A tyrosine lay at the heart of this site, offering a binder both an aromatic ring and a hydroxyl group, with nonpolar neighbours on one hand and charged ones on the other. It belonged to our target, orotidine 5'-phosphate decarboxylase from Candidatus Altarchaeales. The structures and the changes in binding were all predicted by computer, with nothing measured at the bench.

The target sequence was: MKFSEKILKRAAEINSRMIFNLDVEKGIAILDEIYPYIAACKINRTLTDIIGMNEIKRIIEQYPDMVFIADFKIADIPHTNEVLSKNAKQLGFDAITAQAFVGSDAVMAVQKNLDVILVVAMSHEGAKEFISKNTKKFCELALNLNIDAVVAPATRTEEIKTVKKILKAQAIILSPGVGIQGGNFGDAIKNGADFEMLGRTIYDAKNPAEIAKEIYEKLPFKK

The starting nanobody was: QVQLQESGGGLVQAGGSLRLSCAASGSTGPFFFMGWYRQAPGKEREFVAGIIGPGVTNYADSVKGRFTISRDNAKNTVYLQMNSLKPEDTAVYYCAVARRGTLELFRSLTGSYGYWGQGTQVTVSS

Backbone model:
Amino acid sequence: MKFSEKILKRAAEINSRMIFNLDVEKGIAILDEIYPYIAACKINRTLTDIIGMNEIKRIIEQYPDMVFIADFKIADIPHTNEVLSKNAKQLGFDAITAQAFVGSDAVMAVQKNLDVILVVAMSHEGAKEFISKNTKKFCELALNLNIDAVVAPATRTEEIKTVKKILKAQAIILSPGVGIQGGNFGDAIKNGADFEMLGRTIYDAKNPAEIAKEIYEKLPFKK
Amino acid sequence: QVQLQESGGGLVQAGGSLRLSCAASGSTGPFFFMGWYRQAPGKEREFVAGIIGPGVTNYADSVKGRFTISRDNAKNTVYLQMNSLKPEDTAVYYCAVARRGTLELFRSLTGSYGYWGQGTQVTVSS
Repeated sequence: MKFSEKILKRAAEINSRMIFNLDVEKGIAILDEIYPYIAACKINRTLTDIIGMNEIKRIIEQYPDMVFIADFKIADIPHTNEVLSKNAKQLGFDAITAQAFVGSDAVMAVQKNLDVILVVAMSHEGAKEFISKNTKKFCELALNLNIDAVVAPATRTEEIKTVKKILKAQAIILSPGVGIQGGNFGDAIKNGADFEMLGRTIYDAKNPAEIAKEIYEKLPFKK
Repeated sequence: QVQLQESGGGLVQAGGSLRLSCAASGSTGPFFFMGWYRQAPGKEREFVAGIIGPGVTNYADSVKGRFTISRDNAKNTVYLQMNSLKPEDTAVYYCAVARRGTLELFRSLTGSYGYWGQGTQVTVSS
């Protein structure tokens, strides 16, 4: 089953558009408490480096019914991207994030081993220098390669709308939630995203389970 | 060490109503799934209704619109309100809970997965 089908099936099953960003060690203990509210768990590169690949594999094996994303944003030549994606598949990940800017051959090398979530935007200031200028071209690459999932860490709703307009029904759109900095949970969904990704809002809260439940109520899969 | 106790079964005439309860005891933490199954004489156990995650309900086609599942998280208790009962609803009703899984797993009877109650008899007379 493809990643896009797995996450949509779980999202419908639990009525949730929430993805948990497991970015820090303290998030590991939280996962049991928030499991009922999340459609997927996304594990970043920095946590993986800190705890090691064996511990990542152990975490994934503890939750055989969860959807796991390797948010490694791999960005290498075809051979290396192929090796990195094969390794992530062997750990039990359902999908891996890959940078679109490496071009079609390097992205296709990932597709040999693991479903791709194509990075079509980034939200930091420096993204404006290269990545943000090419978001439309990156979306076109996703269309050309039959990629059905993208991550658009956009700071503005117009960027999400642009991505949705190009991709239409072919790809699901994963976007960061905006609840910490004065935005509202669900704003990305309203503007065309299919899932909101949330980390610090949950794992830095005094009661992560209560916050996860509160956010869950604002992110239904069914309207 | 989870123990489940069903209650609320009994004899009722067709068209009547019953409310089943199942309380989970022991230090178990939150259950992802709580649900009801039934077994009529000479038949296999079948899924009746389930409640998944914070409150997403699912029903067998044969009971949709007549049965309502709910739960009380504070009491670790799941309920089955059975209305418009028919003679074919006659069975032993079992509750089951699980900490993890998928709807597909829960709708298919997979032997000893999860924790199961001892059952309560529901008899619907014509």

With residues numbered sequentially along each chain, rather than by an antibody scheme, that tyrosine was Tyr35. The binder met it with Phe32 from CDR1 and Arg100 from CDR3. CDR2 lay against the target's Glu13, Ile14, Tyr37 and Tyr216, while CDR3 also reached Lys9, Glu13, Asp32 and Asp65. Each candidate was made from the working design, meaning the best so far, and compared with it.

The first candidate combined Arg99Glu and Glu104Asp in CDR3, and it underperformed in silico. Arg99 had only grazed the target's Tyr35, whereas Glu104 had formed a salt bridge with its Lys9. Aspartate keeps the charge but is a carbon shorter, so that bridge may have suffered. The candidate could not be placed reliably on the target, however, and the charge reversal at 99 could equally have been responsible.

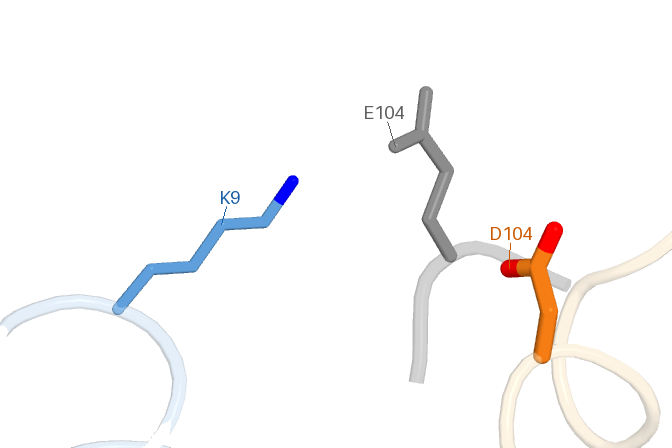
Glu104Asp is laid onto the earlier pose beside Lys9, with the old side chain in gray, the new one in orange and the target in blue. Dashes in these pictures mark polar contacts in a single prediction; a bond that most other predictions lack is treated as absent in the text.

Thr102Ile, also in CDR3, underperformed the working design. The threonine had rested against the target's Asp65, and no dependable pose emerged with isoleucine. Trading a hydroxyl for extra hydrocarbon plausibly made a poor neighbour for a carboxylate.

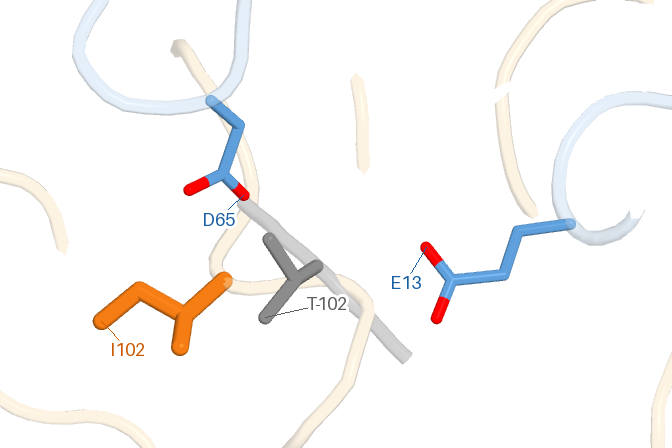
Thr102Ile is shown with the target's Glu13 and Asp65.

In CDR2, Val56Trp gave a candidate that underperformed in silico. Valine had made a compact nonpolar contact with the target's Ile14. The much larger indole may not have fitted there, though its position remained uncertain.

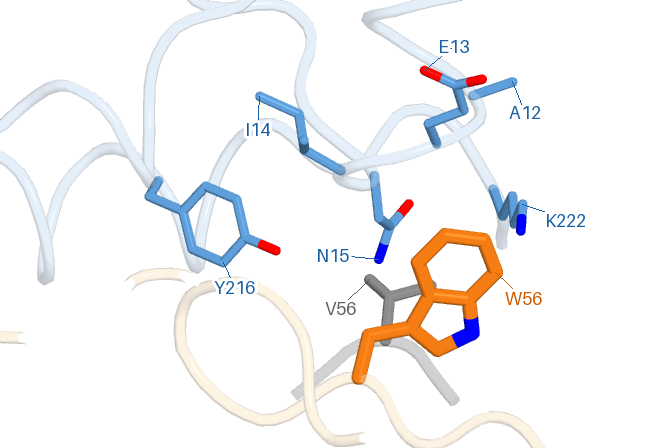
Val56Trp appears among target residues including Glu13, Ile14, Asn15 and Tyr216.

With Leu103Lys in CDR3, the nanobody underperformed. Leucine had leaned on the target's Glu13 and hydrogen-bonded to it through the backbone. A lysine might seem a natural partner for that glutamate, but the prediction settled on no clear arrangement. A nearby opposite charge does not guarantee a salt bridge.

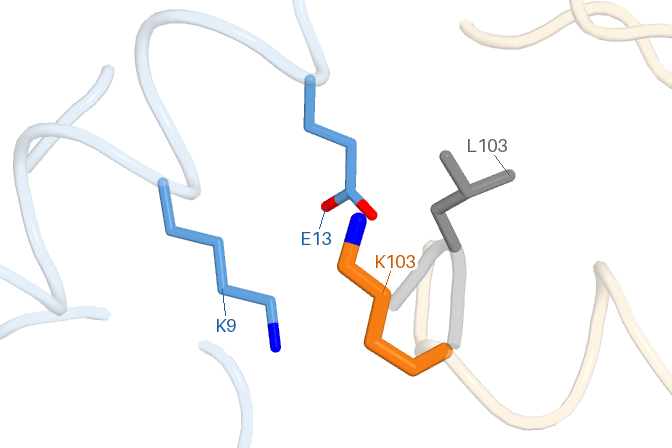
Leu103Lys is overlaid on the earlier pose near the target's Lys9 and Glu13.

Next came Arg100Leu, which underperformed in silico. This CDR3 arginine had formed a salt bridge with the target's Asp32, lain against Tyr35 and Tyr63, and hydrogen-bonded to the backbone of Gln62. Leucine could supply nonpolar surface but neither polar interaction, which may explain why the pose became uncertain.

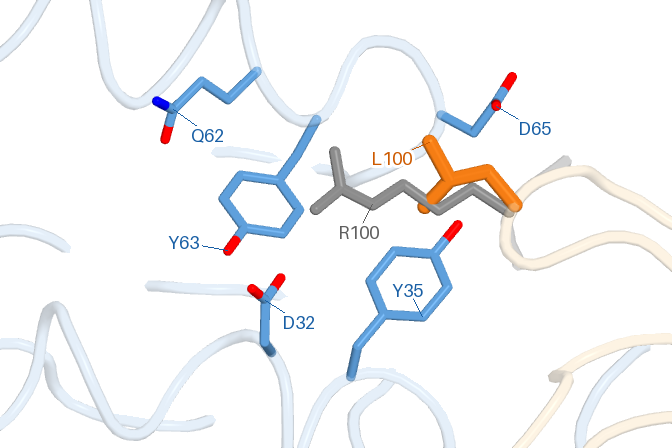
Arg100Leu is set onto the earlier pose with the target's Asp32, Tyr35, Gln62 and Tyr63.

The candidate carrying Leu103Ser underperformed and had no reliable placement. In principle, serine could still make the backbone hydrogen bond to the target's Glu13. The result therefore suggested that leucine's side chain mattered too, through contact or by shaping CDR3.

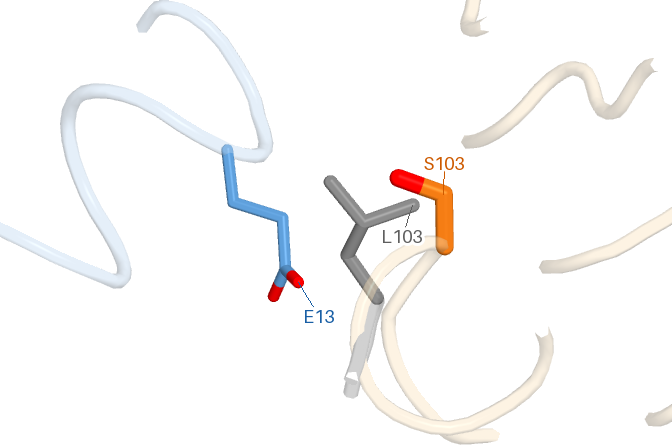
Leu103Ser is superimposed on the earlier pose beside the target's Glu13.

Back in CDR2, Val56Asn underperformed in silico, leaving the binding mode unresolved. Asparagine is close to valine in size, but its amide is a poor match for the target's Ile14. Taken with the tryptophan result, this suggested a preference for something both small and nonpolar.

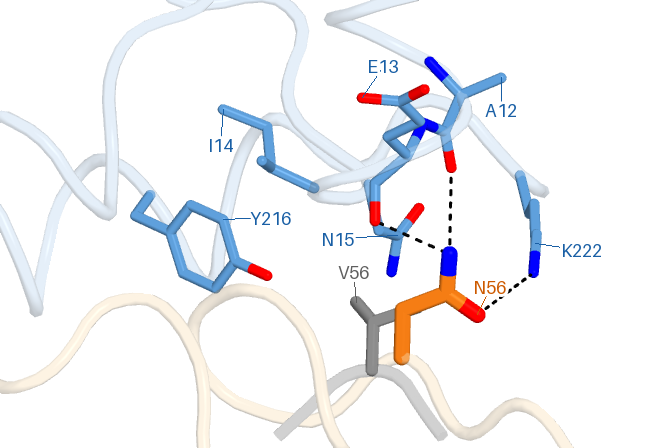
Val56Asn is drawn with target residues including Ile14, Asn15 and Tyr216.

Leu103Arg underperformed the working design. Arginine offered the target's Glu13 a longer reach than lysine had, yet no trustworthy pose resulted. Its flexible, strongly hydrated side chain was perhaps a poor substitute for leucine's compact hydrocarbon.

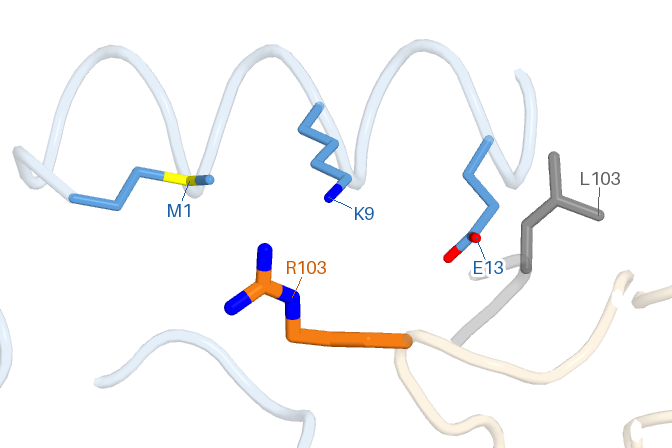
Leu103Arg is laid onto the earlier pose with the target's Met1, Lys9 and Glu13.

Arg100Asn and Glu104Asn arrived together in CDR3, and the pair underperformed in silico. These short, neutral amides removed the charges that had paired with the target's Asp32 and Lys9, respectively. Either loss could have contributed to the poorly defined complex, and their effects could not be separated.

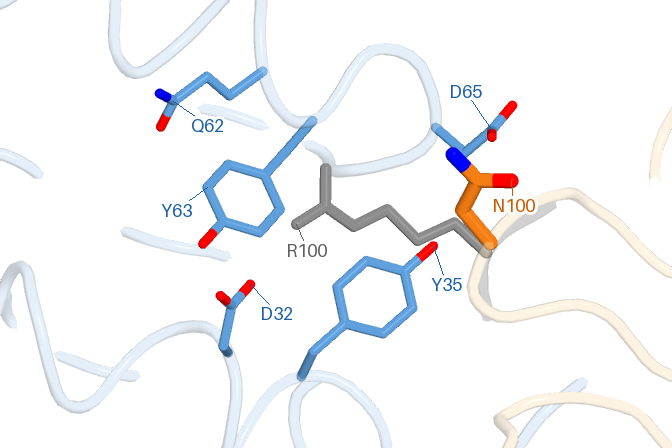
Arg100Asn is overlaid on the earlier pose near the target's Asp32, Tyr35, Gln62 and Tyr63.

Another pairing, Arg100Met with Leu103Tyr, underperformed. Methionine retained much of arginine's length but had no charge for the target's Asp32, while tyrosine put a broad ring where leucine had met its Glu13. With both mutations present and the geometry in doubt, neither could be singled out.

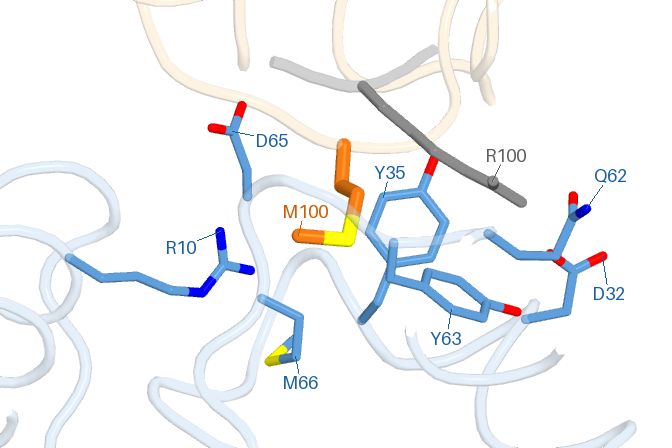
Arg100Met is shown among target residues including Asp32, Tyr35, Gln62 and Tyr63.

On its own, Arg100Val underperformed in silico and yielded no convincing pose. Short, branched valine probably could not span the distance to the target's Tyr35 and Tyr63, and it offered nothing to Asp32. Every replacement tried here had lacked arginine's charged, hydrogen-bonding tip, a likely common cause.

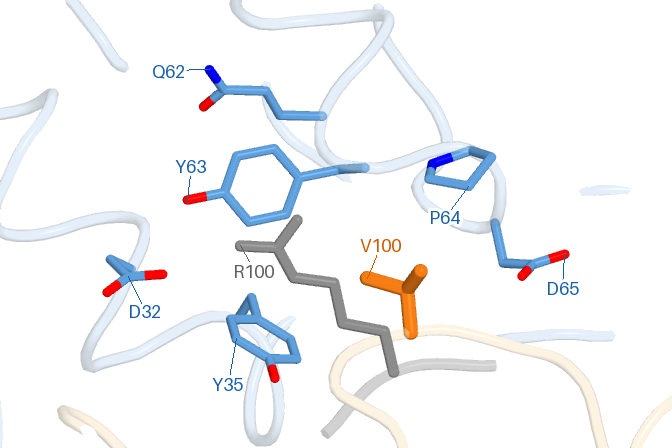
Arg100Val appears with target residues including Asp32, Tyr35 and Tyr63.

In CDR2, Pro54Gly gave a candidate that outperformed in silico and became the working design. Proline had sat against the target's Tyr37 and Tyr216, whereas glycine only brushed those rings and Pro36. These lighter contacts did not explain the gain. One possibility was that releasing proline's constraint on the backbone let the loop settle more comfortably.

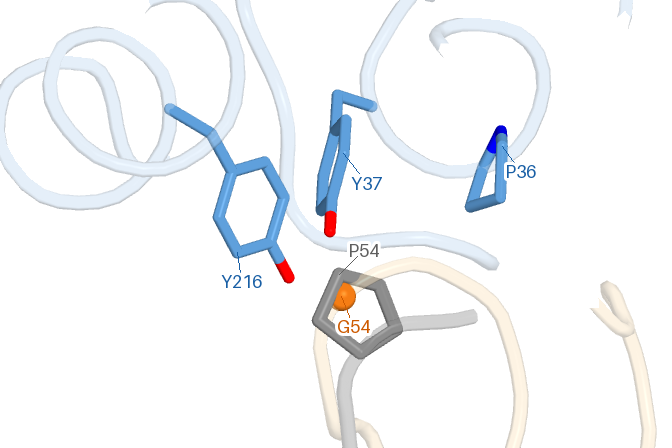
Pro54Gly is shown beside the target's Pro36, Tyr37 and Tyr216.

Leu105Gln, added in CDR3, outperformed that new working design. Leucine had made no consistent contact with the target, but glutamine formed a hydrogen bond to its Asp65. An amide donor suits a carboxylate, so the new bond was a plausible source of the improvement. The mutation was carried forward alongside Gly54.

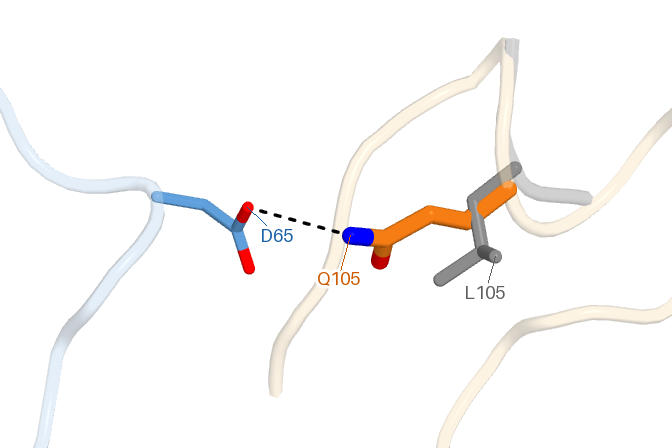
Leu105Gln is drawn with the target's Asp65.

Gly54Asn in CDR2 and Leu103Val in CDR3 came together, and the candidate outperformed in silico. Where glycine had skimmed the surface, asparagine nestled against the target's Pro36, Tyr37 and Tyr216, with hydrogen bonds to Tyr216 and to the backbone of Ile14 and Pro36. Valine maintained leucine's contact with the target's Glu13 and, unlike the earlier replacements at 103, preserved its branched aliphatic character.

Elsewhere, the binder's Pro30 gained contact with the target's Asp32, and its Ile52 shifted from Glu13 to Ile14. The binder's Glu104 also came close to the target's Glu13, a potentially repulsive pairing. Asparagine's hydrogen bonds offered an attractive explanation for the gain, but neither mutation was tested alone. Both entered the working design.

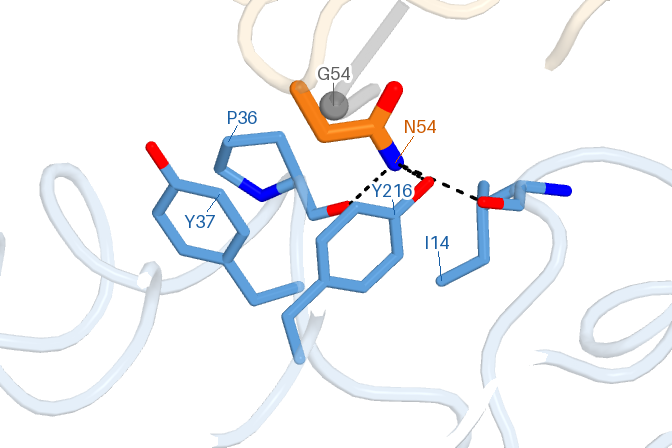
Gly54Asn appears with the target's Ile14, Pro36, Tyr37 and Tyr216.

With Phe32Val in CDR1, the nanobody underperformed in silico by a wide margin. The phenyl ring had covered a nonpolar patch formed by the target's Ile14, Tyr35 and Pro36. Valine was probably too small to bridge those residues, and the binder could no longer be positioned with confidence. Phe32 stayed.

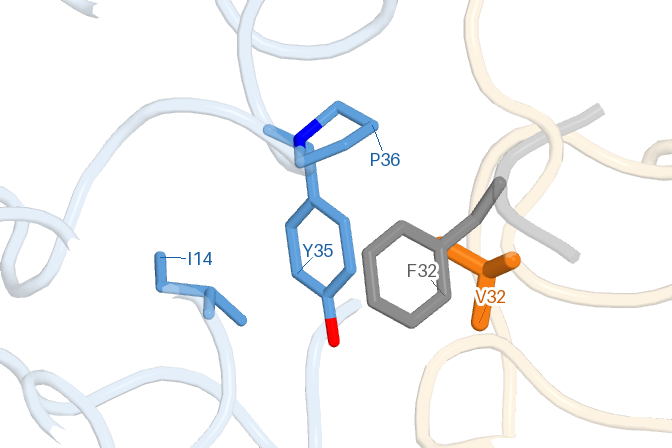
Phe32Val is shown against the target's Ile14, Tyr35 and Pro36.

The best design overall thus carried Pro54Asn, Leu103Val and Leu105Gln relative to the start. It far outperformed the starting nanobody in silico, although confidence in its predicted interface was only moderate.

Its sequence was: QVQLQESGGGLVQAGGSLRLSCAASGSTGPFFFMGWYRQAPGKEREFVAGIIGNGVTNYADSVKGRFTISRDNAKNTVYLQMNSLKPEDTAVYYCAVARRGTVEQFRSLTGSYGYWGQGTQVTVSS

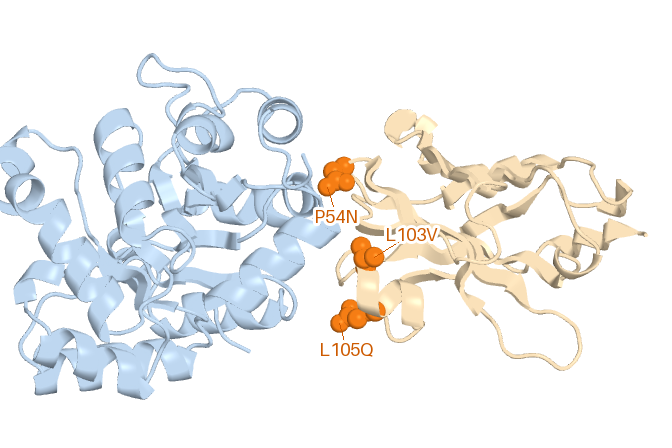
The whole final complex is shown with the target in pale blue, the binder in pale orange and the side chains that differ from the start as orange spheres.

So what did this target want from a binder? The predictions favored a large aromatic side chain at binder position 32, covering the target's Ile14, Tyr35 and Pro36, and an arginine at 100, pairing with Asp32 while lying against Tyr35 and Tyr63. Around these anchors, they favored a design with amides within reach of hydrogen-bonding partners: Gln105 for the target's Asp65, and Asn54, tested only together with Val103, for Tyr216 and the nearby target backbone.

They also favored modest aliphatic side chains at binder positions 56 and 103, and threonine over isoleucine at 102. Glu104 kept its salt bridge to the target's Lys9, though its contribution was never isolated. The changes to avoid, as far as predicted binding went, were shrinking Phe32, replacing Arg100 with a neutral residue, making 56 bulky or polar, and putting a polar or positive side chain at 103 simply because a target glutamate lay next door.